Designing a minibinder against a Variovorax DUF3467 protein

How can a small protein cover a site that is part β-strand edge and part oily helix surface, with charged residues at the rim? The strand offers backbone hydrogen bonds, the nonpolar surface calls for side chains of matching shape, and polar groups need partners to replace the water they lose. The target here is a DUF3467 domain-containing protein from Variovorax. All structures and binding effects below are inferred by computation, not observed in experiments.

Target sequence: MSQPPQATYIDDLHAPQVFADEVSGYWVNAGCVHITFDASRVDHSSDRCPVQRAAVLRVTLPIPIAQVLAVSLYDFLKQRGLAPSPGNGH

Starting binder, 71 residues: EFSFRGPFSSIKEALEELKKLAKENPENLGVIMLMVLLTILQFARNGDDDDEEVLEELFELFEEIYKELNS

In silico complex, binder last:
Amino acid sequence: MSQPPQATYIDDLHAPQVFADEVSGYWVNAGCVHITFDASRVDHSSDRCPVQRAAVLRVTLPIPIAQVLAVSLYDFLKQRGLAPSPGNGH
Amino acid sequence: EFSFRGPFSSIKEALEELKKLAKENPENLGVIMLMVLLTILQFARNGDDDDEEVLEELFELFEEIYKELNS
Repeated sequence: MSQPPQATYIDDLHAPQVFADEVSGYWVNAGCVHITFDASRVDHSSDRCPVQRAAVLRVTLPIPIAQVLAVSLYDFLKQRGLAPSPGNGH
Repeated sequence: EFSFRGPFSSIKEALEELKKLAKENPENLGVIMLMVLLTILQFARNGDDDDEEVLEELFELFEEIYKELNS
């Protein structure tokens, strides 16, 4: 009555699992960013087609969430020695 | 309000475009910070020694935006 309960987390095993190794592009509109990810694929429907890059995932984030993602991802990688960093100052 | 499409032909081209976006879109620096970070990570994984100086400039851009948003 005085406060809503906090949301609980559910790890839904049917959440999609997607490999992507490149960002194809960004589009910012109406307070959100739309990010397209791509990965290489081989088209087996024809004879020995060359490898192609294909869009595999599109994600839409409100801009504040994109900012949180940038900061938290960088901090996580830096703490574990996985981020490239310039050789000083910090 | 803006779009950015296609793979960069070089890391230096990516740097210059990201600097331009940050100047032209100060209201959207949060998303531009993410764009800079993902660009750094993509090119750092490639391991090209010729890219090291530009990667340092990208990191400086990331830090400049981070300071602006937290000041």

The binder's first strand pairs with the target's strand from Ser24 to Val28. Its second helix lies across target Tyr26 and the helical surface from Ala66 to Leu77, and its third helix meets target Gln67, Val71 and Tyr74. Every mutation is in the binder, and each mutant is compared with the parent, the best design up to that point.

1. Do serine 3 to isoleucine and proline 7 to arginine strengthen the binder's hold on the target? Prediction: yes, they strengthen binding, and this mutant becomes the parent. Binder Ile3 rests against target Trp27, as serine did. In the following loop, proline only grazed target Glu22 and Ser24, whereas arginine forms salt bridges with target Glu22 and Asp38, despite the nearby positive charge of target Arg53. Charge pairing plausibly helps, but neither mutation is tested alone.

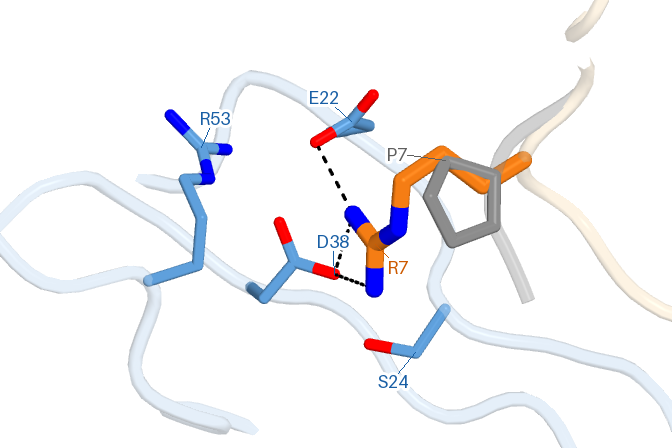
Proline 7 to arginine near target Glu22, Ser24, Asp38 and Arg53, with the old side chain gray, the new one orange and the target's residues blue. The close-ups each come from a single predicted structure, whose polar contacts are dashed; the text goes by what most predictions agree on, which may be fewer bonds.

2. Should leucine 34 to isoleucine and glutamate 63 to aspartate go into affinity maturation? Prediction: no, they seem to undermine binding severely. In the second helix, binder Ile34 keeps leucine's contacts with target Leu69 and Ala70 but loses Ala66. In the third, the shorter aspartate gives up a hydrogen bond to target Tyr74. Binder Arg45 and Leu69 also lose contacts. Altered branching, reduced reach or both could be responsible.

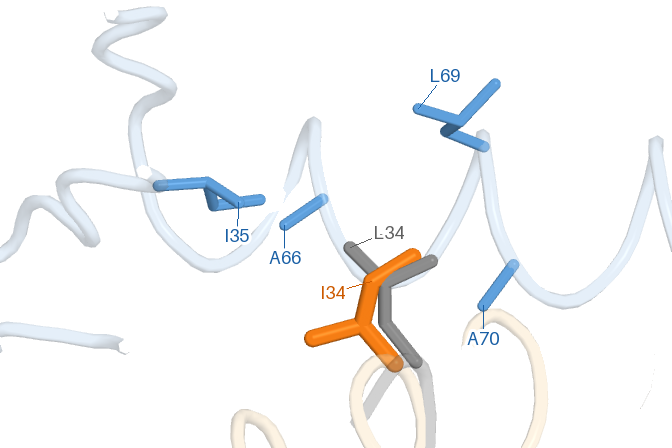
Leucine 34 to isoleucine beside target Ile35, Ala66, Leu69 and Ala70.

3. What happens when the binder carries glutamate 1 to glycine? Prediction: binding probably stays level, so the parent is kept. The terminal glutamate only brushes target Val28 and Asn29, and glycine still brushes Val28, so there appears to be little to lose.

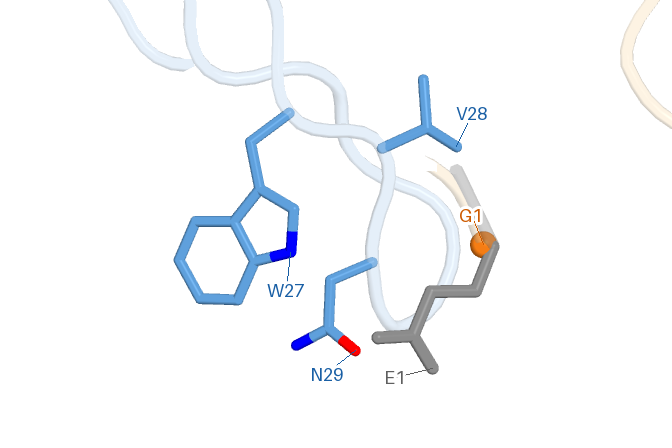
Glutamate 1 to glycine near target Trp27, Val28 and Asn29.

4. Do arginine 45 to alanine and phenylalanine 59 to isoleucine weaken or strengthen binding? Prediction: neither; it holds steady, and the parent stays. Alanine removes the second helix's salt bridge and backbone hydrogen bond to target Asp21, along with a possible repulsion from target Arg53. Binder Ile59 leaves target Tyr74 and lies along the Pro84 to Pro86 loop, while binder Tyr66 picks up Tyr74 and a hydrogen bond to target Asp75. Gains may offset losses.

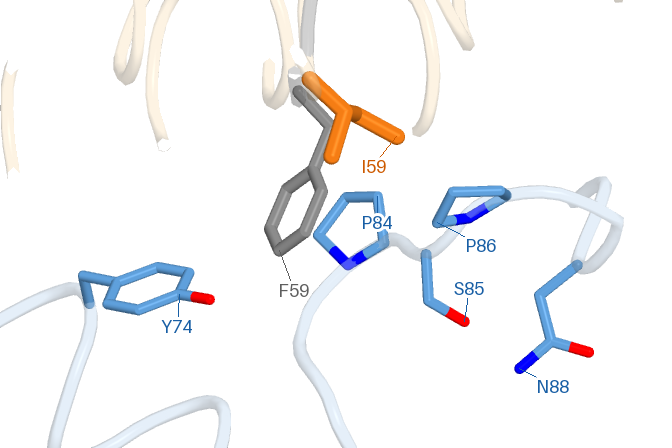
Phenylalanine 59 to isoleucine near target Tyr74, Pro84, Ser85 and Pro86.

5. Is the mutant with asparagine 28 to phenylalanine, glycine 30 to leucine and leucine 34 to phenylalanine a stronger binder than the parent? Prediction: no, far weaker, with no reliable bound arrangement. In the parent, binder Asn28 skims target Val28 and Ile63, Gly30 skims target Ala66 and Gln67, and Leu34 fits against the target's helix. Enlarging all three around the start of the second helix may overcrowd the interface.

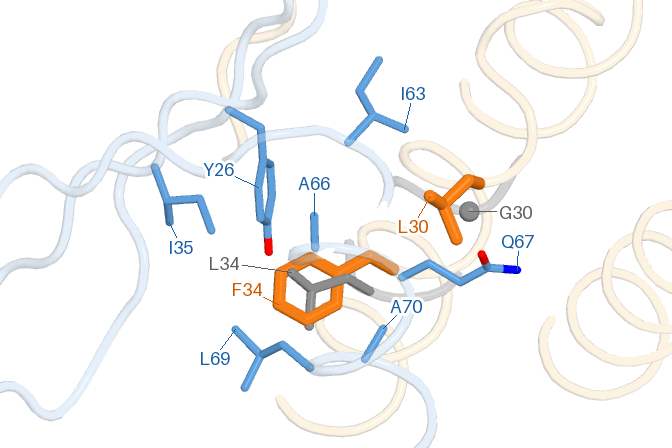
Leucine 34 to phenylalanine and glycine 30 to leucine near target Tyr26, Ala66, Gln67, Leu69 and Ala70.

6. Does phenylalanine 2 to asparagine tighten the binder's grip? Prediction: no, binding gets weaker, and the parent is retained. Binder Phe2 covers target Val28 and shares a backbone hydrogen bond with it. Asparagine loses both interactions, making only glancing contact with target Trp27 and Val28. A small polar side chain probably anchors this end of the strand less well.

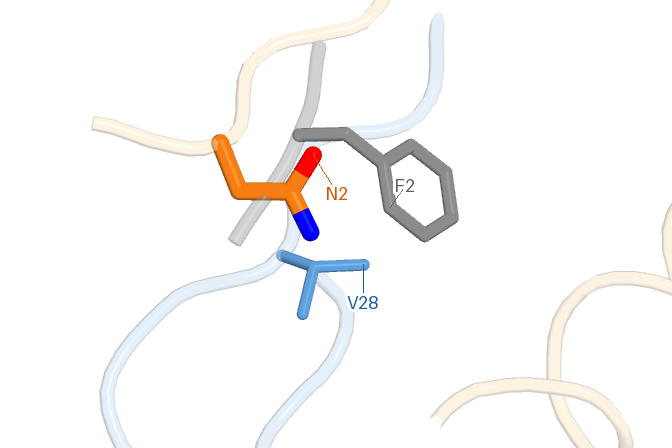
Phenylalanine 2 to asparagine beside target Val28.

7. Should leucine 41 to phenylalanine and phenylalanine 59 to arginine be carried forward? Prediction: no, they seem to undermine binding. Binder Phe41 meets the same target residues as leucine, Leu77 and Pro84. Binder Arg59 trades target Tyr74 for Pro84, and the salt bridge from binder Arg45 to target Asp21 disappears. Mutant 4 loses those same contacts without a net penalty, so the added bulk or charge is a likelier cause.

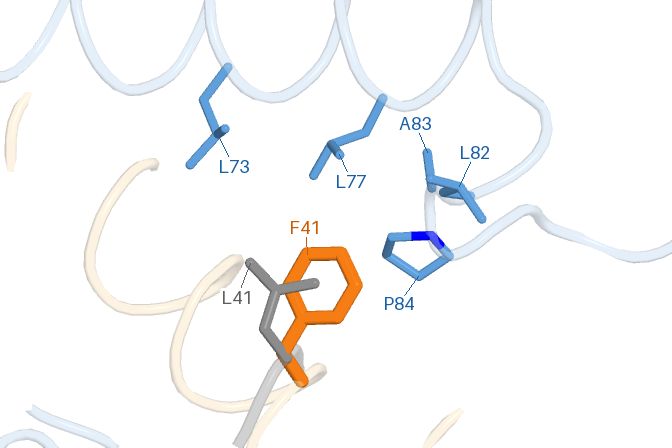
Leucine 41 to phenylalanine among target Leu73, Leu77, Leu82 and Pro84.

8. How does binding respond to phenylalanine 4 to histidine? Prediction: it probably stays level, leaving the parent in place. Phenylalanine lies against target Tyr26 and hydrogen-bonds to its backbone; histidine contacts target Trp27 instead. Binder Gly6 and Arg45 also lose hydrogen bonds, while binder Arg7 and Glu56 gain contacts with target Ser24 and Pro86. The contacts do not readily explain why these losses cost so little.

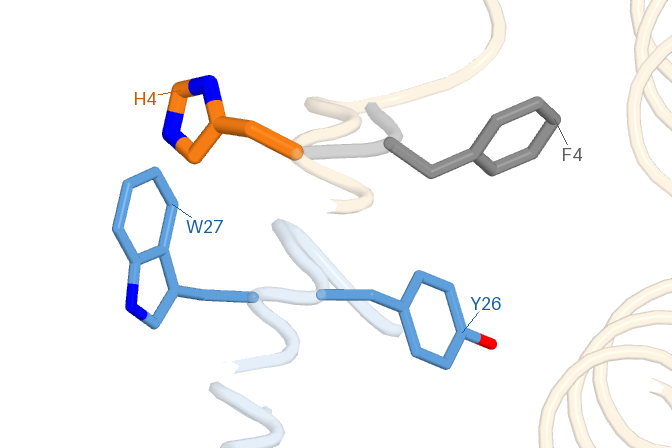
Phenylalanine 4 to histidine beside target Tyr26 and Trp27.

9. Does glutamine 42 to tyrosine weaken or strengthen binding? Prediction: neither; it is steady, and the mutation is not kept. Both side chains reach from the second helix to target Glu22. Glutamine hydrogen-bonds to the backbone of target Val23 and tyrosine to Glu22, apparently an even exchange.

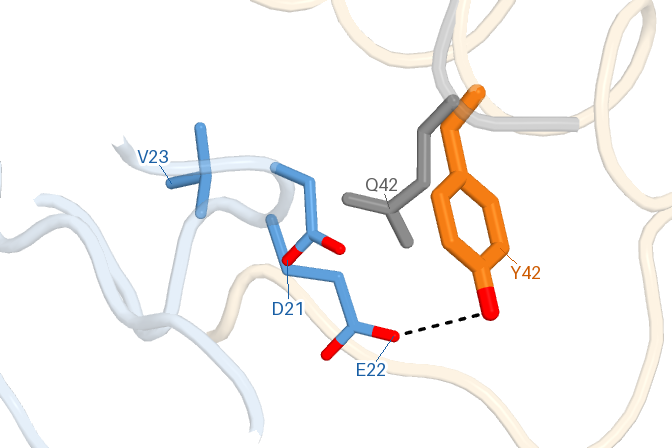
Glutamine 42 to tyrosine near target Asp21, Glu22 and Val23.

10. Does the mutant with glycine 6 to tyrosine, glycine 30 to tyrosine and glutamine 42 to asparagine bind more strongly than the parent? Prediction: no, much more weakly, and the complex cannot be modelled with confidence. In the parent, binder Gly6 hydrogen-bonds to the backbone of target Ser24, Gly30 faces the target's helix and Gln42 reaches the backbone of target Val23. Two large rings may not fit where the glycines sit, and asparagine may fall short, but the effects cannot be separated.

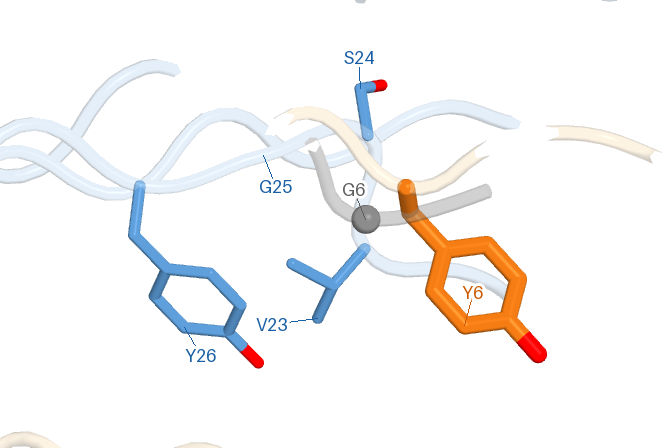
Glycine 6 to tyrosine along target Val23, Ser24, Gly25 and Tyr26.

11. Do methionine 35 to leucine and leucine 38 to valine strengthen the binder's hold? Prediction: no, binding gets far weaker, with no dependable placement on the target. Both original side chains extend from the second helix onto target Tyr26, and binder Leu38 also meets target Val23. The replacements are nonpolar but shorter, suggesting that reach and shape matter around this ring.

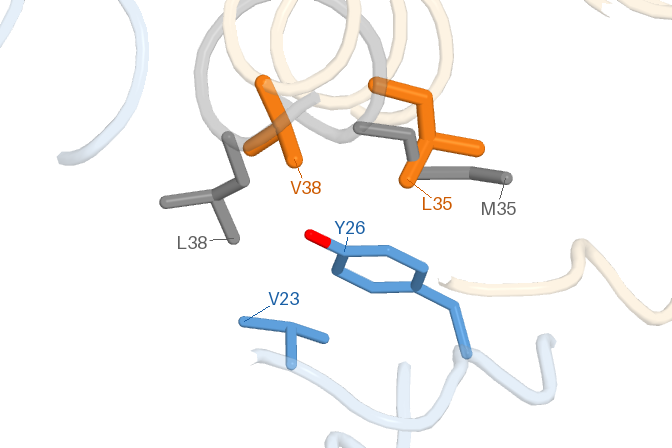
Leucine 38 to valine and methionine 35 to leucine beside target Val23 and Tyr26.

12. Should leucine 34 to tyrosine and alanine 44 to methionine go into affinity maturation? Prediction: no, they seem to damage binding badly, leaving no convincing complex. The parent's Leu34 nestles against target Ala66, Leu69 and Ala70, and its Ala44 against target Pro84. Larger side chains could prop the second helix away from the target at either spot.

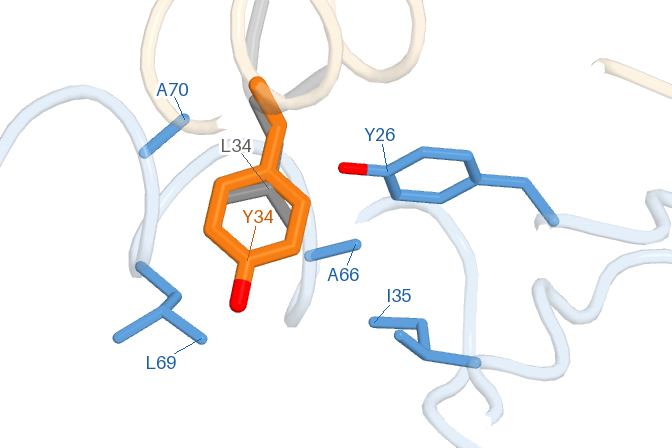
Leucine 34 to tyrosine near target Tyr26, Ile35, Ala66, Leu69 and Ala70.

13. What happens when the binder carries leucine 69 to arginine? Prediction: binding probably deteriorates, so the parent stays. Near the end of the third helix, arginine keeps leucine's contact with target Gln67 and adds a hydrogen bond to it, while binder Phe59 slips off target Tyr74. A hydrogen bond that competes with water may not repay the loss of leucine's nonpolar fit.

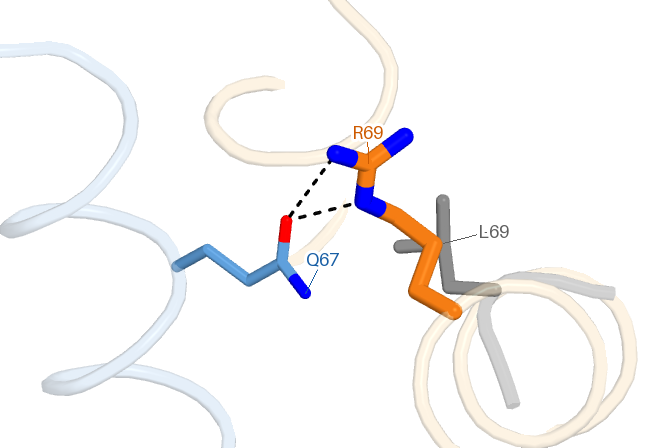
Leucine 69 to arginine beside target Gln67.

14. Does valine 31 to alanine weaken or strengthen binding? Prediction: it strengthens binding, and this mutant is the new parent. Early in the second helix, valine touches target Val28, Val33, Ile63 and Ala66; alanine keeps only Val33 and Ile63. Binder Asn28 now settles against target Val28 and Ile63, although binder Arg45 loses its salt bridge to target Asp21. The smaller, helix-favoring alanine may let this corner sit closer.

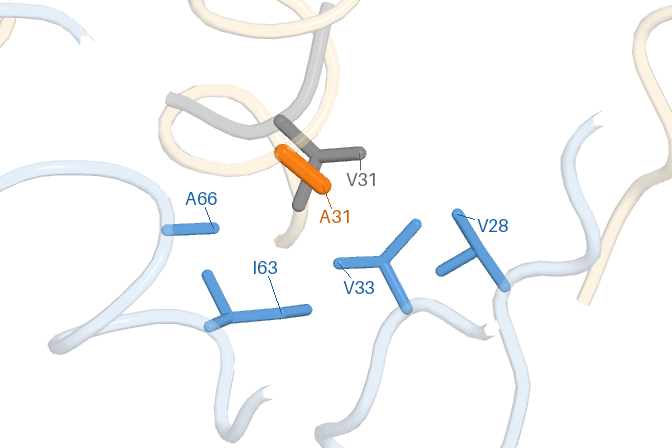
Valine 31 to alanine among target Val28, Val33, Ile63 and Ala66.

15. Is the mutant with glutamate 1 to glycine, glycine 6 to leucine and serine 9 to lysine a stronger binder than the parent? Prediction: yes, stronger, and it becomes the parent. Binder Gly1 gives up contacts that glutamate makes in this parent with target Trp27 and Asn29. Binder Leu6 keeps the backbone hydrogen bond to target Ser24, and binder Arg7 adds another, while position 9 has no lasting target contact before or after. Extended strand pairing may explain the gain, though no single mutation can be credited.

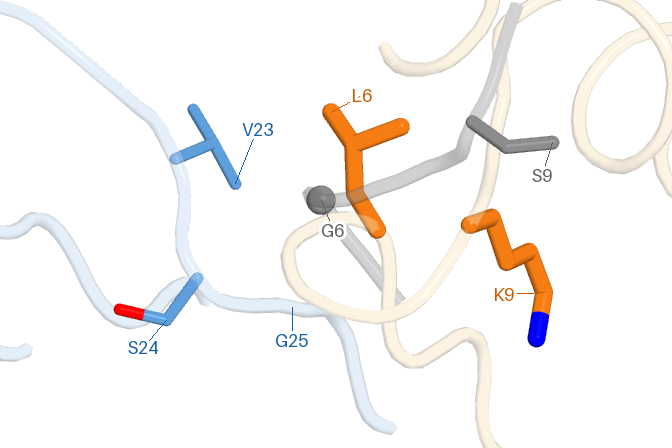
Glycine 6 to leucine and serine 9 to lysine, with target Val23, Ser24 and Gly25.

16. Does lysine 20 to arginine strengthen the binder's hold? Prediction: no, binding stays roughly where it was, and the parent is unchanged. This swap in the first helix preserves the charge, and neither side chain makes steady contact with the target.

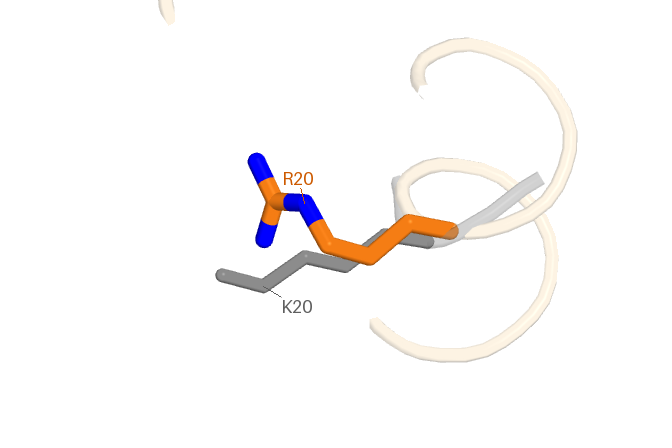
Lysine 20 to arginine, with no target residue close enough to be drawn.

17. Should methionine 35 to arginine be carried forward? Prediction: no, it seems to undermine binding drastically, and no trustworthy bound structure emerges. Methionine lays a flexible, nonpolar chain against target Tyr26. Arginine probably forces a charge into a greasy patch that cannot compensate for its lost water.

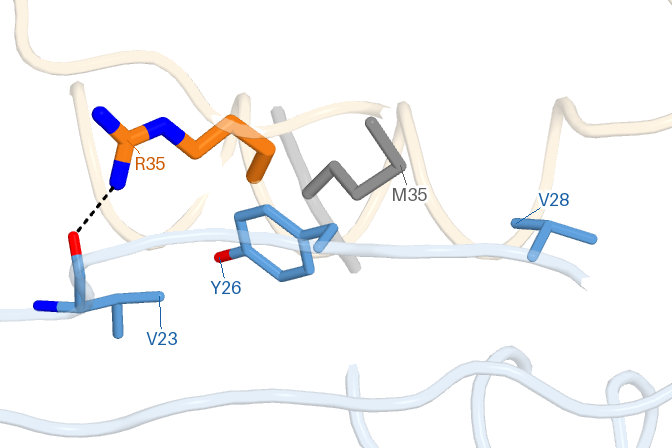
Methionine 35 to arginine near target Val23, Tyr26 and Val28.

18. What happens with methionine 33 to leucine, leucine 34 to arginine and glutamate 63 to aspartate? Prediction: binding probably deteriorates sharply, with no credible docking, and the parent stays. Binder Met33 spans target Gln67, Ala70 and Val71, Leu34 covers the adjoining nonpolar surface, and Glu63 only grazes target Tyr74. Burying a charge at position 34 is a plausible cause, but it is not tested alone.

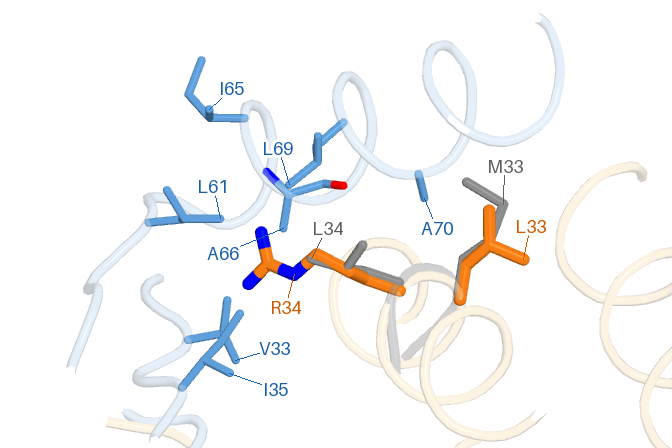
Leucine 34 to arginine and methionine 33 to leucine, laid onto the parent's pose near target Val33, Ile35, Ala66, Leu69 and Ala70.

The best design overall is mutant 15, which carries Gly1, Ile3, Leu6, Arg7, Lys9 and Ala31. Its interface is modelled with confidence, and it is predicted to bind far better than the starting binder.

Final binder: GFIFRLRFKSIKEALEELKKLAKENPENLGAIMLMVLLTILQFARNGDDDDEEVLEELFELFEEIYKELNS

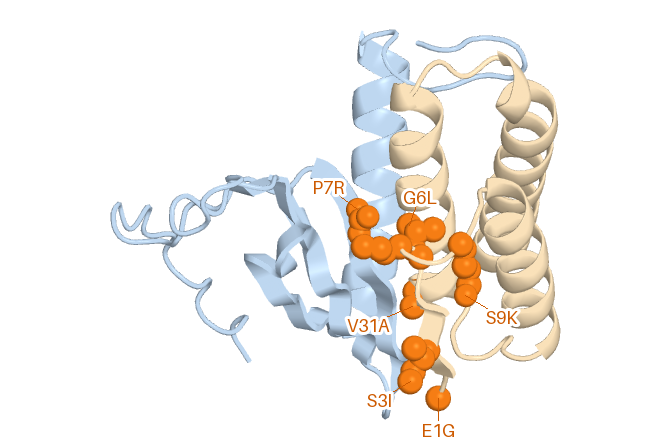
The whole final complex, with the target pale blue, the binder pale orange and side chains that differ from the start as orange spheres.

What does this target want from a binder? The predictions favor a strand that pairs with the backbone of target Ser24, Tyr26 and Val28, anchored by a large nonpolar side chain at binder position 2. Arginine at binder position 7, introduced along with Ile3, suits target Glu22 and Asp38.

They also favor a closely fitted, nonpolar second helix. Binder Met35 and Leu38 cover target Tyr26, while binder Met33, Leu34, Leu37 and Leu41 follow the target's helical surface. Alanine is preferred to valine at binder position 31, and leucine to arginine at 69. Binder positions 1, 4, 20 and 42 tolerate the single substitutions tried.

The clearest thing to avoid is arginine at binder position 35. Replacing binder Leu34, enlarging Gly30 or shortening Met35 and Leu38 also looks risky, although that evidence comes only from combined mutations. In these models, a good fit matters more than extra bulk or an added side-chain hydrogen bond.